Nanobody substitutions against a Francisella death-on-curing family toxin

The target is a type II toxin-antitoxin system death-on-curing family toxin from Francisella, or possibly one domain of it: MILELIKTFSYTWFSLQSYDEQKFPKTDTTSDIDISIKNLYQDLQQLKADLINKKEANPLFAQEKSKGNLESIVNNVFQNVFGQELYPSVEEKSAHLLYFIIKNHPFNDGNKRSGAFAFIWLLQKF

The starting binder is a nanobody, numbered sequentially along its chain rather than by an antibody scheme: QVQLVETGGGLVQPGGSLRLSCTASGFDFRISIMTWYRQAPGKQRELVAVITPDGEKTNYTDSVRGRFTISRDNTKNMVYLQMNSLKPEDTAVYYCNVLNRNSWGQGTQVTVSS

Computed backbone of the complex, before any changes:
């Protein structure tokens, strides 16, 4: 499991690093988690558009299987229960965001690439 | 249509054990944080236990820590609550639910009495 995640991240990270960094990293953040979810989704849709233009993705890339699937995963990663964060560090949050996207397949296509994008995206916000 | 059906309750003596089961349908169980709540007569419903979608993390209210164990089976869409060393104060109707959802099934009655 962990070794497979490292392999997936390495392959995806190399592919995403050849992508336009001005479109990938975002430095404008807010403290509101709801705004952060919107920004992640918007940045994923921009990635989709760029990949389609390069003929490396189709319209199903990063298209949610059901409305709210990405939001549900993000909310779970930032969840507090009994006064404690389920995943306290940014590294743990990012790793679980990647894991749940890859494991639970919230999108019709591109779950591995979208998961790796979300991982990098979240790390760069902190 | 979300459906959550609780079973396994019953009458048990202090110190005894029960295992509650919850069958879930109508939503994506695999991405849901699942919970057990209980409601004693005349009291508000309280959160008892929580389990993450992958089952890797659990937590409990202080009064049941060490005695109750929540678990899940994502292949069967089921959640369980193993209750050991039961006390009369554990007497309540027990409900499973998705975290932060405000609709409830019928629950299952647990009665601990000598």
């Amino acid at each position: 499991m962990i070794l497979e995640l490292i392999k997936t991240f390495s392959y995806t990270w190399f592919s995403l690093q050849s992508y336009d960094e001005q479109k990938f990293p975002k430095t404008d953040t807010t403290s509101d988690i709801d705004i952060s979810i919107k920004n992640l989704y918007q940045d994923l849709q921009q990635l989709k558009a760029d990949l389609i233009n390069k003929k490396e993705a189709n319209p199903l890339f990063a298209q949610e299987k059901s409305k709210g699937n990405l939001e549900s995963i993000v909310n779970n990663v930032f969840q507090n229960v009994f006064g404690q964060e389920l995943y306290p560090s940014v590294e743990e949050k990012s790793a679980h965001l990647l894991y749940f996207i890859i494991k639970n397949h919230p999108f019709n296509d591109g779950n591995k690439r979208s998961g790796a994008f979300a991982f990098i995206w979240l790390l760069q916000k902190f | 249509q979300v459906q959550l059906v609780e079973t396994g309750g019953g009458l048990v003596q202090p110190g005894g054990s029960l295992r509650l089961s919850c069958t879930a349908s109508g939503f994506d169980f695999r991405i849901s944080i699942m919970t057990w709540y209980r409601q004693a007569p005349g009291k508000q419903r309280e959160l008892v236990a929580v389990i993450t979608p992958d089952g890797e993390k659990t937590n409990y209210t202080d009064s049941v820590r060490g005695r109750f164990t929540i678990s899940r089976d994502n292949t069967k869409n089921m959640v369980y609550l193993q209750m050991n060393s039961l006390k009369p104060e554990d007497t309540a109707v027990y409900y499973c639910n998705v975290l932060n959802r405000n609709s409830w099934g019928q629950g299952t009655q647990v009665t601990v009495s000598s």

All structures and outcomes here are computed predictions, and none has been tested experimentally.

Computationally, the binder carrying p.Arg30Lys/p.Asp54His binds better than its parent, the starting design. In CDR2, Asp54 touches only target Phe100, whereas histidine also lies against Tyr99 and Lys103 and hydrogen-bonds to Asn104. In CDR1, Arg30 grazes target Asn104 and lysine has no steady partner. Hydrogen bonds also appear from binder Glu56 to target Tyr87 and from binder Asn100 to target Gln79. The ring's wider coverage of the helix may help, though the substitutions are not tested separately. Both are carried forward.

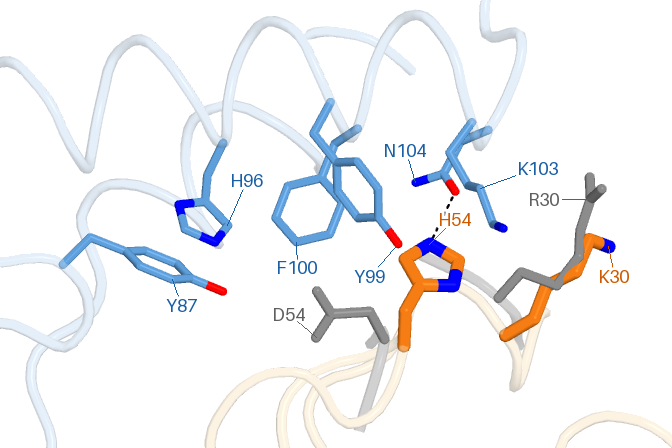
Binder p.Asp54His and p.Arg30Lys with target Tyr99, Phe100, Lys103 and Asn104, with old side chains in gray, new ones in orange and target residues in blue. Each close-up shows one of several predicted models, with close polar atoms joined by dashes; the text goes by what most predictions agree on, which may be fewer bonds.

The pair p.Pro53Ile/p.Asn100Leu makes the binder far less sticky toward the target in the prediction, and it is dropped. In the parent, Pro53 rests on target Phe100, and CDR3 Asn100 hydrogen-bonds to target Gln79. The variant has no reliable placement, so its contacts cannot be read. Losing proline may loosen CDR2, and a leucine side chain cannot hydrogen-bond.

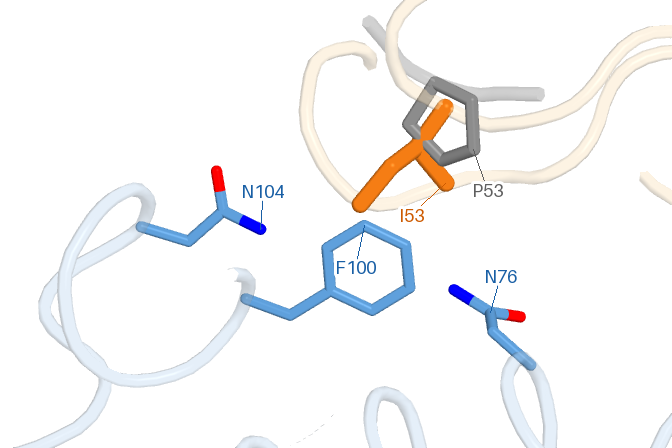
Binder p.Pro53Ile with target Asn76, Phe100 and Asn104.

For p.Ile33Val/p.Asn59His, the computed call is weakened binding, and the parent stays. CDR1 Ile33 sits against target Asn76 and Gln79, and CDR2 Asn59 against target Phe82. Valine is shorter and histidine bulkier, so a gap or crowding is conceivable, but the modelled complex is too uncertain to show either.

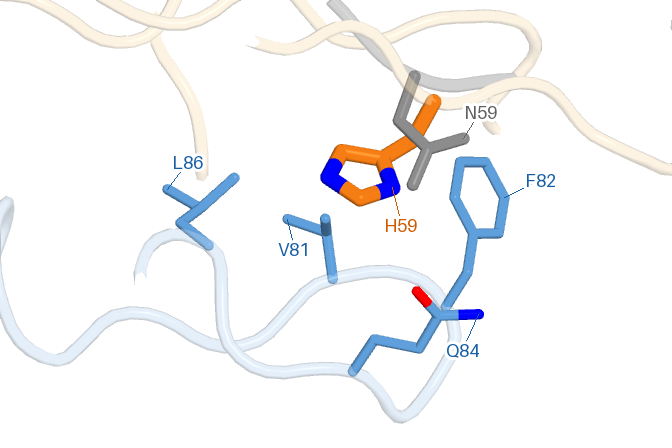
Binder p.Asn59His with target Val81, Phe82 and Leu86.

Next comes p.Ile31Ser/p.Ile33Glu, and the predicted outcome is a steep decline. The parent's Ile31 touches target Asn104 and hydrogen-bonds through its backbone to Asn76, which Ile33 also contacts. No dependable pose emerges for the variant, which is discarded. Serine removes nonpolar surface and glutamate risks burying a charge, suggesting that this part of CDR1 needs hydrophobic side chains even against polar partners.

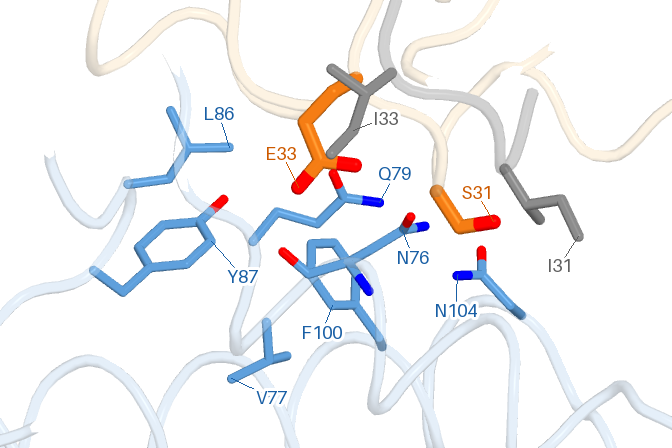
Binder p.Ile31Ser and p.Ile33Glu with target Asn76, Gln79, Leu86 and Asn104.

By prediction, p.Leu99Ile seems to help binding, and it joins the parent. In CDR3, leucine contacts target Gln79 and Val81, while isoleucine keeps only Gln79. The contacts therefore do not explain the gain, although branching nearer the backbone could steady the short loop.

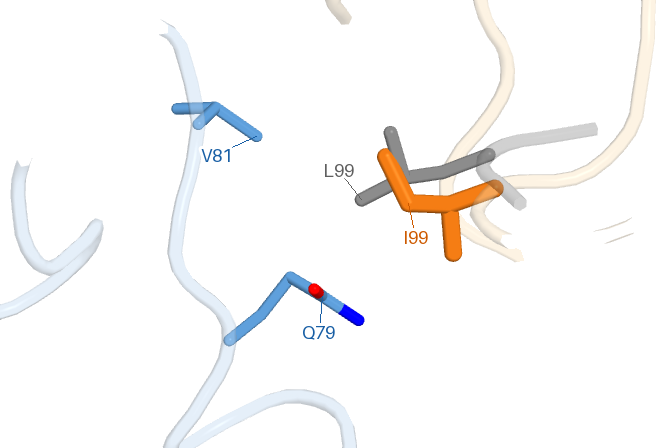
Binder p.Leu99Ile with target Gln79 and Val81.

For p.Asp28Asn/p.Glu56Gln/p.Lys57Arg, the model expects binding to fall, so none is kept. Binder position 28 has no steady contact before or after, and Arg57 reproduces the lysine's hydrogen bond to the target Leu86 backbone, contact with Tyr87 and salt bridge to Glu92. The visible loss is at CDR2 position 56, where glutamate hydrogen-bonds to target Tyr87 and leans on Phe100, but glutamine only brushes Tyr99.

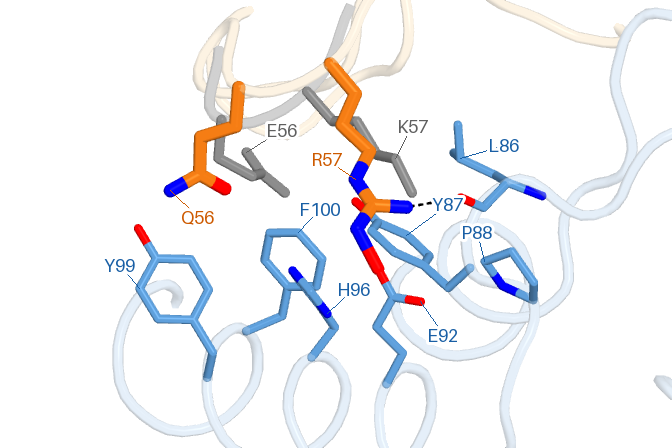
Binder p.Glu56Gln and p.Lys57Arg with target Leu86, Tyr87, Glu92, Tyr99 and Phe100.

The binder carrying p.Asp28Asn/p.Ser32Lys compares favorably with the parent in computed binding. Neither original CDR1 residue holds a steady contact. Asn28 now comes just within reach of target Asn69, and Lys32 hydrogen-bonds to target Ser72. The long lysine plausibly spans a distance serine cannot, though the credit belongs to the pair, and both pass into the parent.

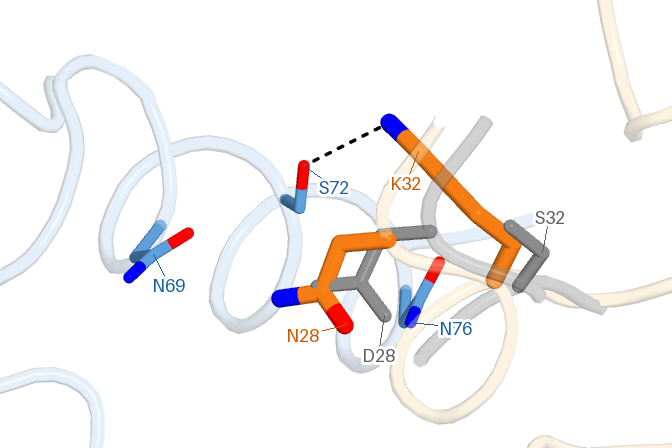
Binder p.Ser32Lys and p.Asp28Asn with target Asn69, Ser72 and Asn76.

In the model, p.Glu56Gln/p.Lys57Arg leaves the binder less sticky, and the parent is retained. Gln56 gives up the glutamate's contacts with target Tyr87 and Phe100 and lies against Glu21 instead. Arg57 keeps the lysine's interactions and packs against target Leu86, but also approaches target Lys26. The lost hydrogen bond and the neighboring positive charges could each contribute.

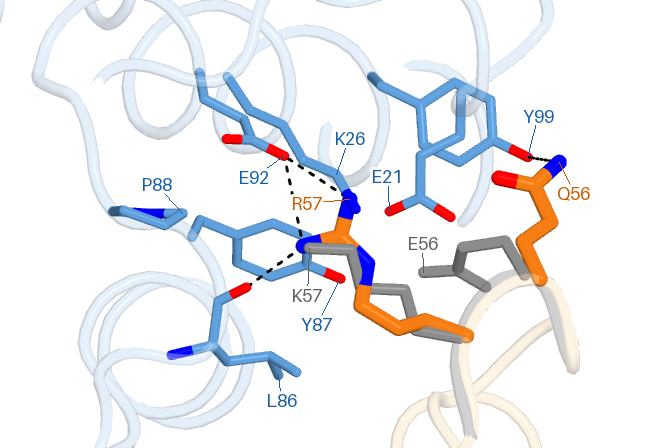
Binder p.Glu56Gln and p.Lys57Arg with target Glu21, Lys26, Tyr87 and Glu92, with the old binder laid onto the new pose.

With p.Ile31Thr/p.Thr52Met/p.Ile99Trp, predicted binding is greatly weakened, and the set is dropped. In the parent, Ile31 fits against target Asn69, Ser72 and Asn104, CDR2 Thr52 against Leu86, and Ile99 against Gln79. The variant cannot be positioned with confidence. Threonine makes position 31 more polar, while methionine and tryptophan may need more room than is available.

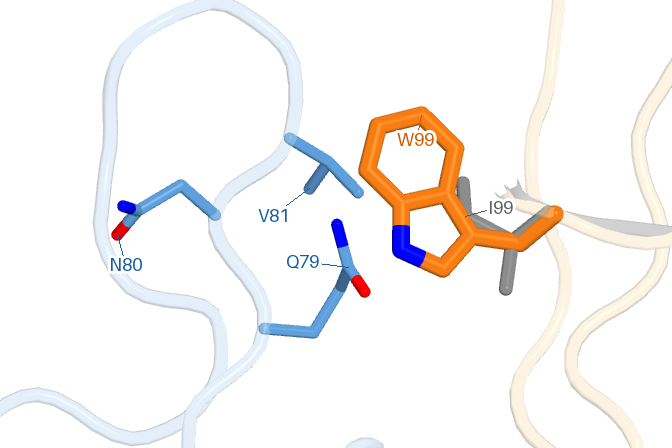
Binder p.Ile99Trp with target Gln79, Asn80 and Val81, with the variant laid onto the earlier design's pose.

The substitutions p.Lys57Arg/p.Thr58Ile bring essentially no change in predicted binding and are not adopted. Arginine again keeps the links to the target Leu86 backbone, Tyr87 and Glu92, adding some packing on Leu86. Neither residue at binder position 58 engages the target steadily. Either long, positive side chain apparently serves at 57.

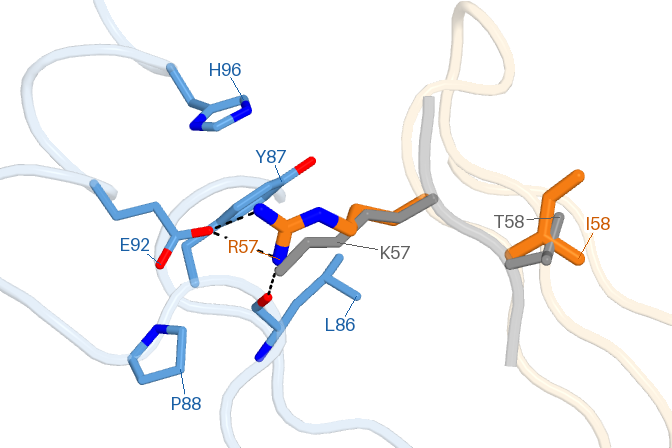
Binder p.Lys57Arg and p.Thr58Ile with target Leu86, Tyr87 and Glu92.

The pair p.His54Glu/p.Glu56Gln seems to hurt modelled binding, so the parent stands. Glu54 still lies on target Tyr99 and Lys103 but lacks the histidine's contact with Phe100 and hydrogen bond to Asn104. Gln56 loses Tyr87 and Phe100 and hardly reaches Tyr99. The decline probably reflects this thinner contact between CDR2 and the target's aromatic patch.

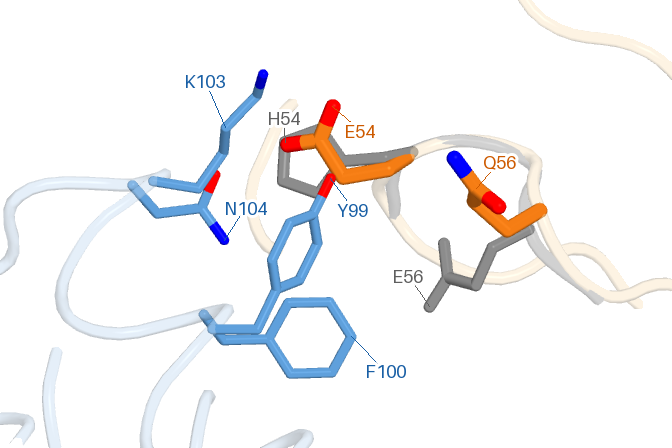
Binder p.His54Glu and p.Glu56Gln with target Tyr99, Phe100, Lys103 and Asn104, with the old binder laid onto the new pose.

For p.His54Tyr/p.Asn100His, binding is expected to fall sharply, and neither is kept. Tyr54 retains target Phe100 and the hydrogen bond to Asn104 but leaves Tyr99 and Lys103. Binder His100 preserves the hydrogen bond to target Gln79 and also packs against it. The larger ring at 54 may sit less well on the helix, but these modest changes do not fully explain so large a drop.

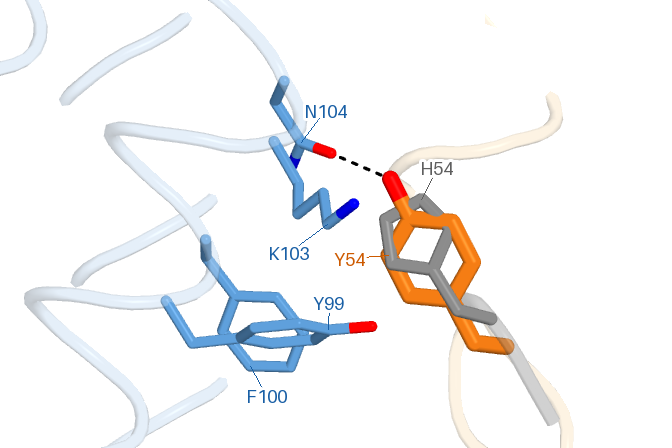
Binder p.His54Tyr with target Tyr99, Phe100, Lys103 and Asn104.

Computed binding for p.His54Glu/p.Glu56Gln/p.Lys57Arg compares unfavorably with the parent, which remains. Glu54 keeps only target Tyr99 and Lys103, Gln56 finds no steady partner, and binder Pro53 comes off target Phe100. Arg57 holds the lysine's contacts, so the loop seems to stay attached near target Glu92 while losing its hold on Phe100.

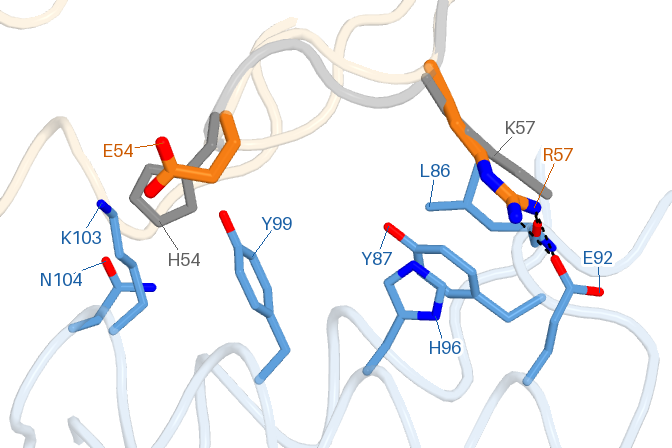
Binder p.His54Glu and p.Lys57Arg with target Tyr87, Glu92, Tyr99 and Lys103.

The variant p.Ile33Asn/p.Ile99Ala is predicted to be much less sticky and is set aside. Both parent isoleucines lie against target Gln79, and Ile33 also meets Asn76. No trustworthy complex is obtained, but a polar amide and a lone methyl group would presumably strip away much of the nonpolar packing around Gln79.

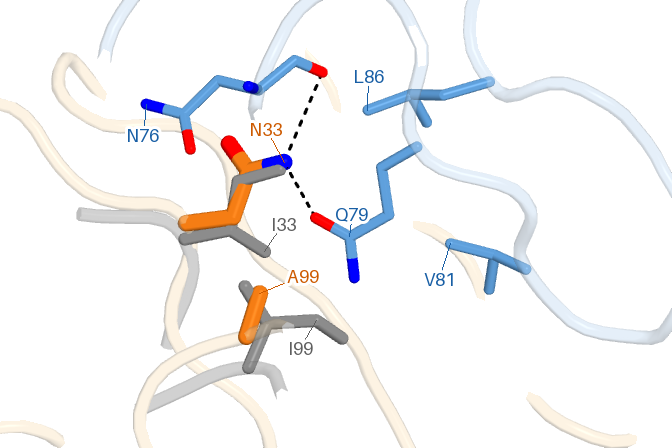
Binder p.Ile33Asn and p.Ile99Ala with target Asn76, Gln79 and Val81.

For p.Pro53Ala/p.Glu56Ala/p.Lys57Leu, the computed call is severely weakened binding, and the parent is unchanged. Its Pro53 and Glu56 both touch target Phe100, Glu56 hydrogen-bonds to Tyr87, and Lys57 pairs with Glu92 and the Leu86 backbone. The variant's position is unresolved. Its new side chains can form neither hydrogen bonds nor salt bridges, which likely leaves CDR2 poorly anchored.

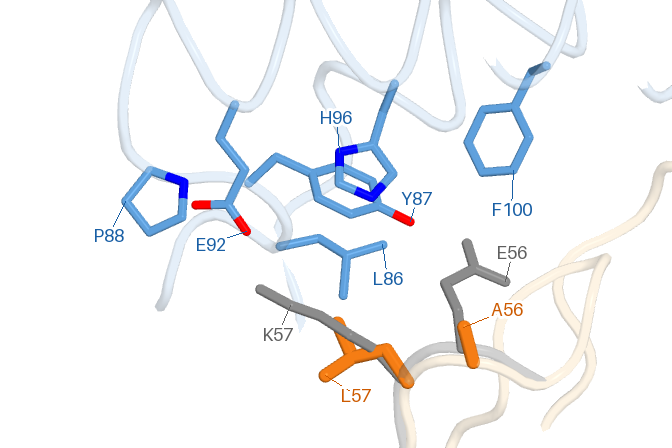
Binder p.Glu56Ala and p.Lys57Leu with target Leu86, Tyr87, Glu92 and Phe100, with the variant laid onto the earlier design's pose.

A single substitution is made, p.Glu56Gln, and the predicted result is a decline, so it is not retained. The hydrogen bond to target Tyr87 disappears, and glutamine only skims Tyr87, His96, Tyr99 and Phe100. This substitution is thus costly by itself in this parent, perhaps because the neutral amide does not settle where the carboxylate does.

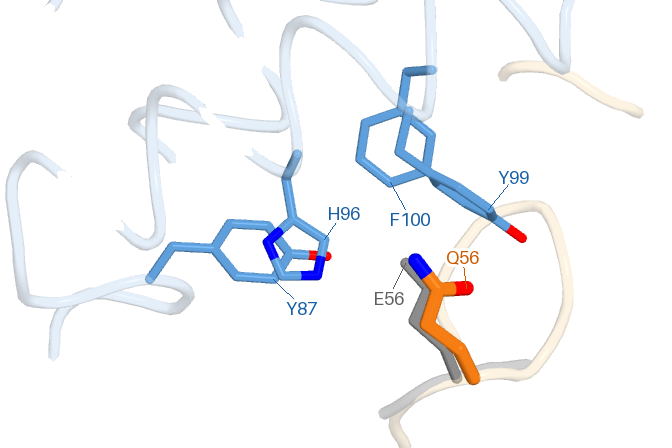
Binder p.Glu56Gln with target Tyr87, His96, Tyr99 and Phe100.

The combination p.Glu56Gln/p.Lys57Arg/p.Thr58Ile appears to hurt predicted binding and is dropped. Arg57 keeps the lysine's partners and Ile58 has none, but Gln56 trades target Tyr87 and Phe100 for a faint touch on His96. Binder Pro53 also loses target Phe100. Since p.Lys57Arg/p.Thr58Ile is neutral on the same parent, the cost points to position 56.

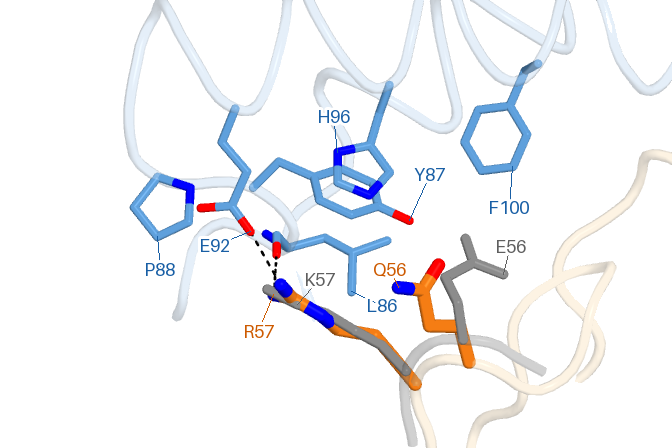
Binder p.Glu56Gln and p.Lys57Arg with target Tyr87, Glu92, His96 and Phe100.

For p.Ile31Tyr/p.Pro53Ala/p.His54Asn, the model expects binding to fall a long way, and the parent stays. Ile31, Pro53 and His54 together cover target Phe100 and Asn104 and their neighbors, and the variant yields no credible arrangement to compare. Tyrosine may be too large for the space at 31, while alanine and asparagine remove the rings that rest on Phe100.

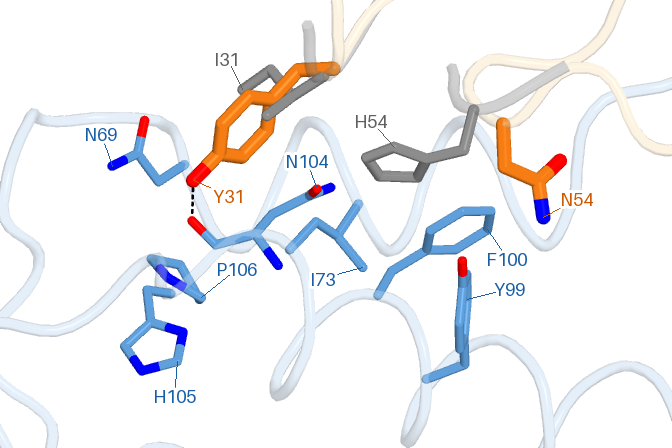
Binder p.Ile31Tyr and p.His54Asn with target Asn69, Tyr99, Phe100 and Asn104.

Computationally, the binder carrying p.His54Glu/p.Gly55Ala/p.Glu56Gln binds better than the parent and replaces it. Glu54 again keeps only target Tyr99 and Lys103, and Ala55, like glycine, has no steady contact. Gln56, however, now hydrogen-bonds to target Tyr87 and His96 and packs among these residues, Tyr99 and Phe100. Binder Asn28 also gains a hydrogen bond to target Asn69, and binder Lys30 settles against Asn104. The same parent with only p.His54Glu/p.Glu56Gln fares worse, so p.Gly55Ala makes the difference in this combination. Alanine probably restricts the turn and holds the glutamine in place.

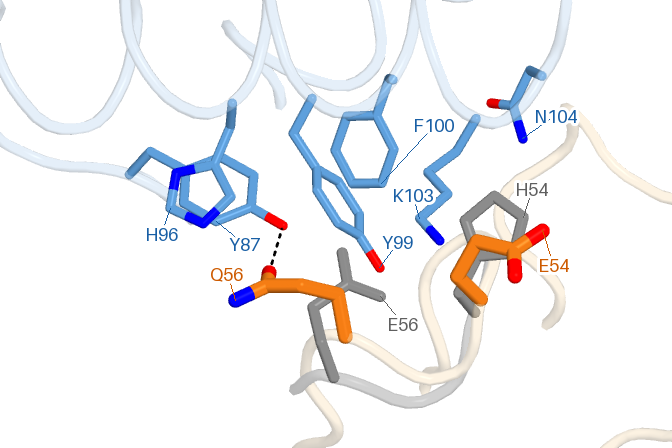
Binder p.His54Glu and p.Glu56Gln with target Tyr87, His96, Tyr99, Phe100 and Lys103.

This is the best design overall, with a confidently modelled interface and far better predicted binding than the start. It carries p.Asp28Asn/p.Arg30Lys/p.Ser32Lys/p.His54Glu/p.Gly55Ala/p.Glu56Gln/p.Leu99Ile, where His54 had itself replaced the original aspartate.

Its sequence is: QVQLVETGGGLVQPGGSLRLSCTASGFNFKIKIMTWYRQAPGKQRELVAVITPEAQKTNYTDSVRGRFTISRDNTKNMVYLQMNSLKPEDTAVYYCNVINRNSWGQGTQVTVSS

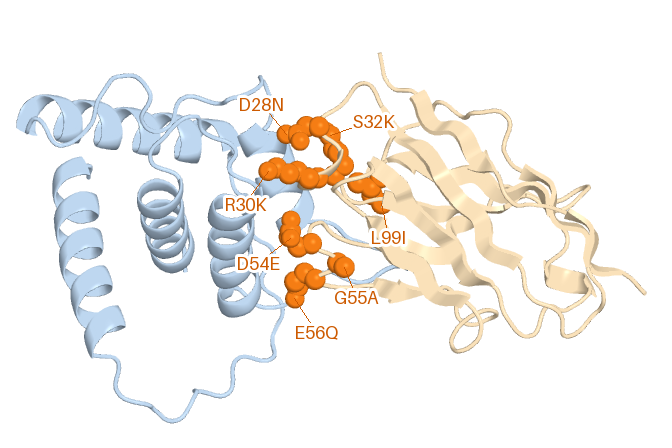
The whole final complex, with the target in pale blue, the binder in pale orange and the side chains that differ from the start as orange spheres.

Against this target, the predictions favor mid-sized, branched hydrophobic side chains at binder positions 31, 33 and 99, with isoleucines packed along target Asn69, Ser72, Asn76, Gln79 and Asn104. Around them they favor hydrogen-bonding residues: binder Asn28 for target Asn69, Lys32 for Ser72 and Asn100 for Gln79. Binder Leu47, Asn59 and Thr61 cover target Phe82, and binder Val50 meets Val81, though these positions are little explored.

In CDR2, the predictions favor proline at 53 on target Phe100 and a long, positive residue at 57 that reaches the target Leu86 backbone. Its salt bridge to target Glu92 is common along the way but is not seen in the final design. Positions 54 to 56 are best chosen together: His54 and Glu56 work with Gly55, while Glu54, Ala55 and Gln56 do better still against target Tyr87, His96, Tyr99, Phe100 and Lys103. The predictions disfavor Gln56 next to Gly55. They also disfavor variants that replace Pro53, that shrink the isoleucines or make them polar, or that put large aromatics at 31, 54 or 99, although that evidence comes from combined substitutions.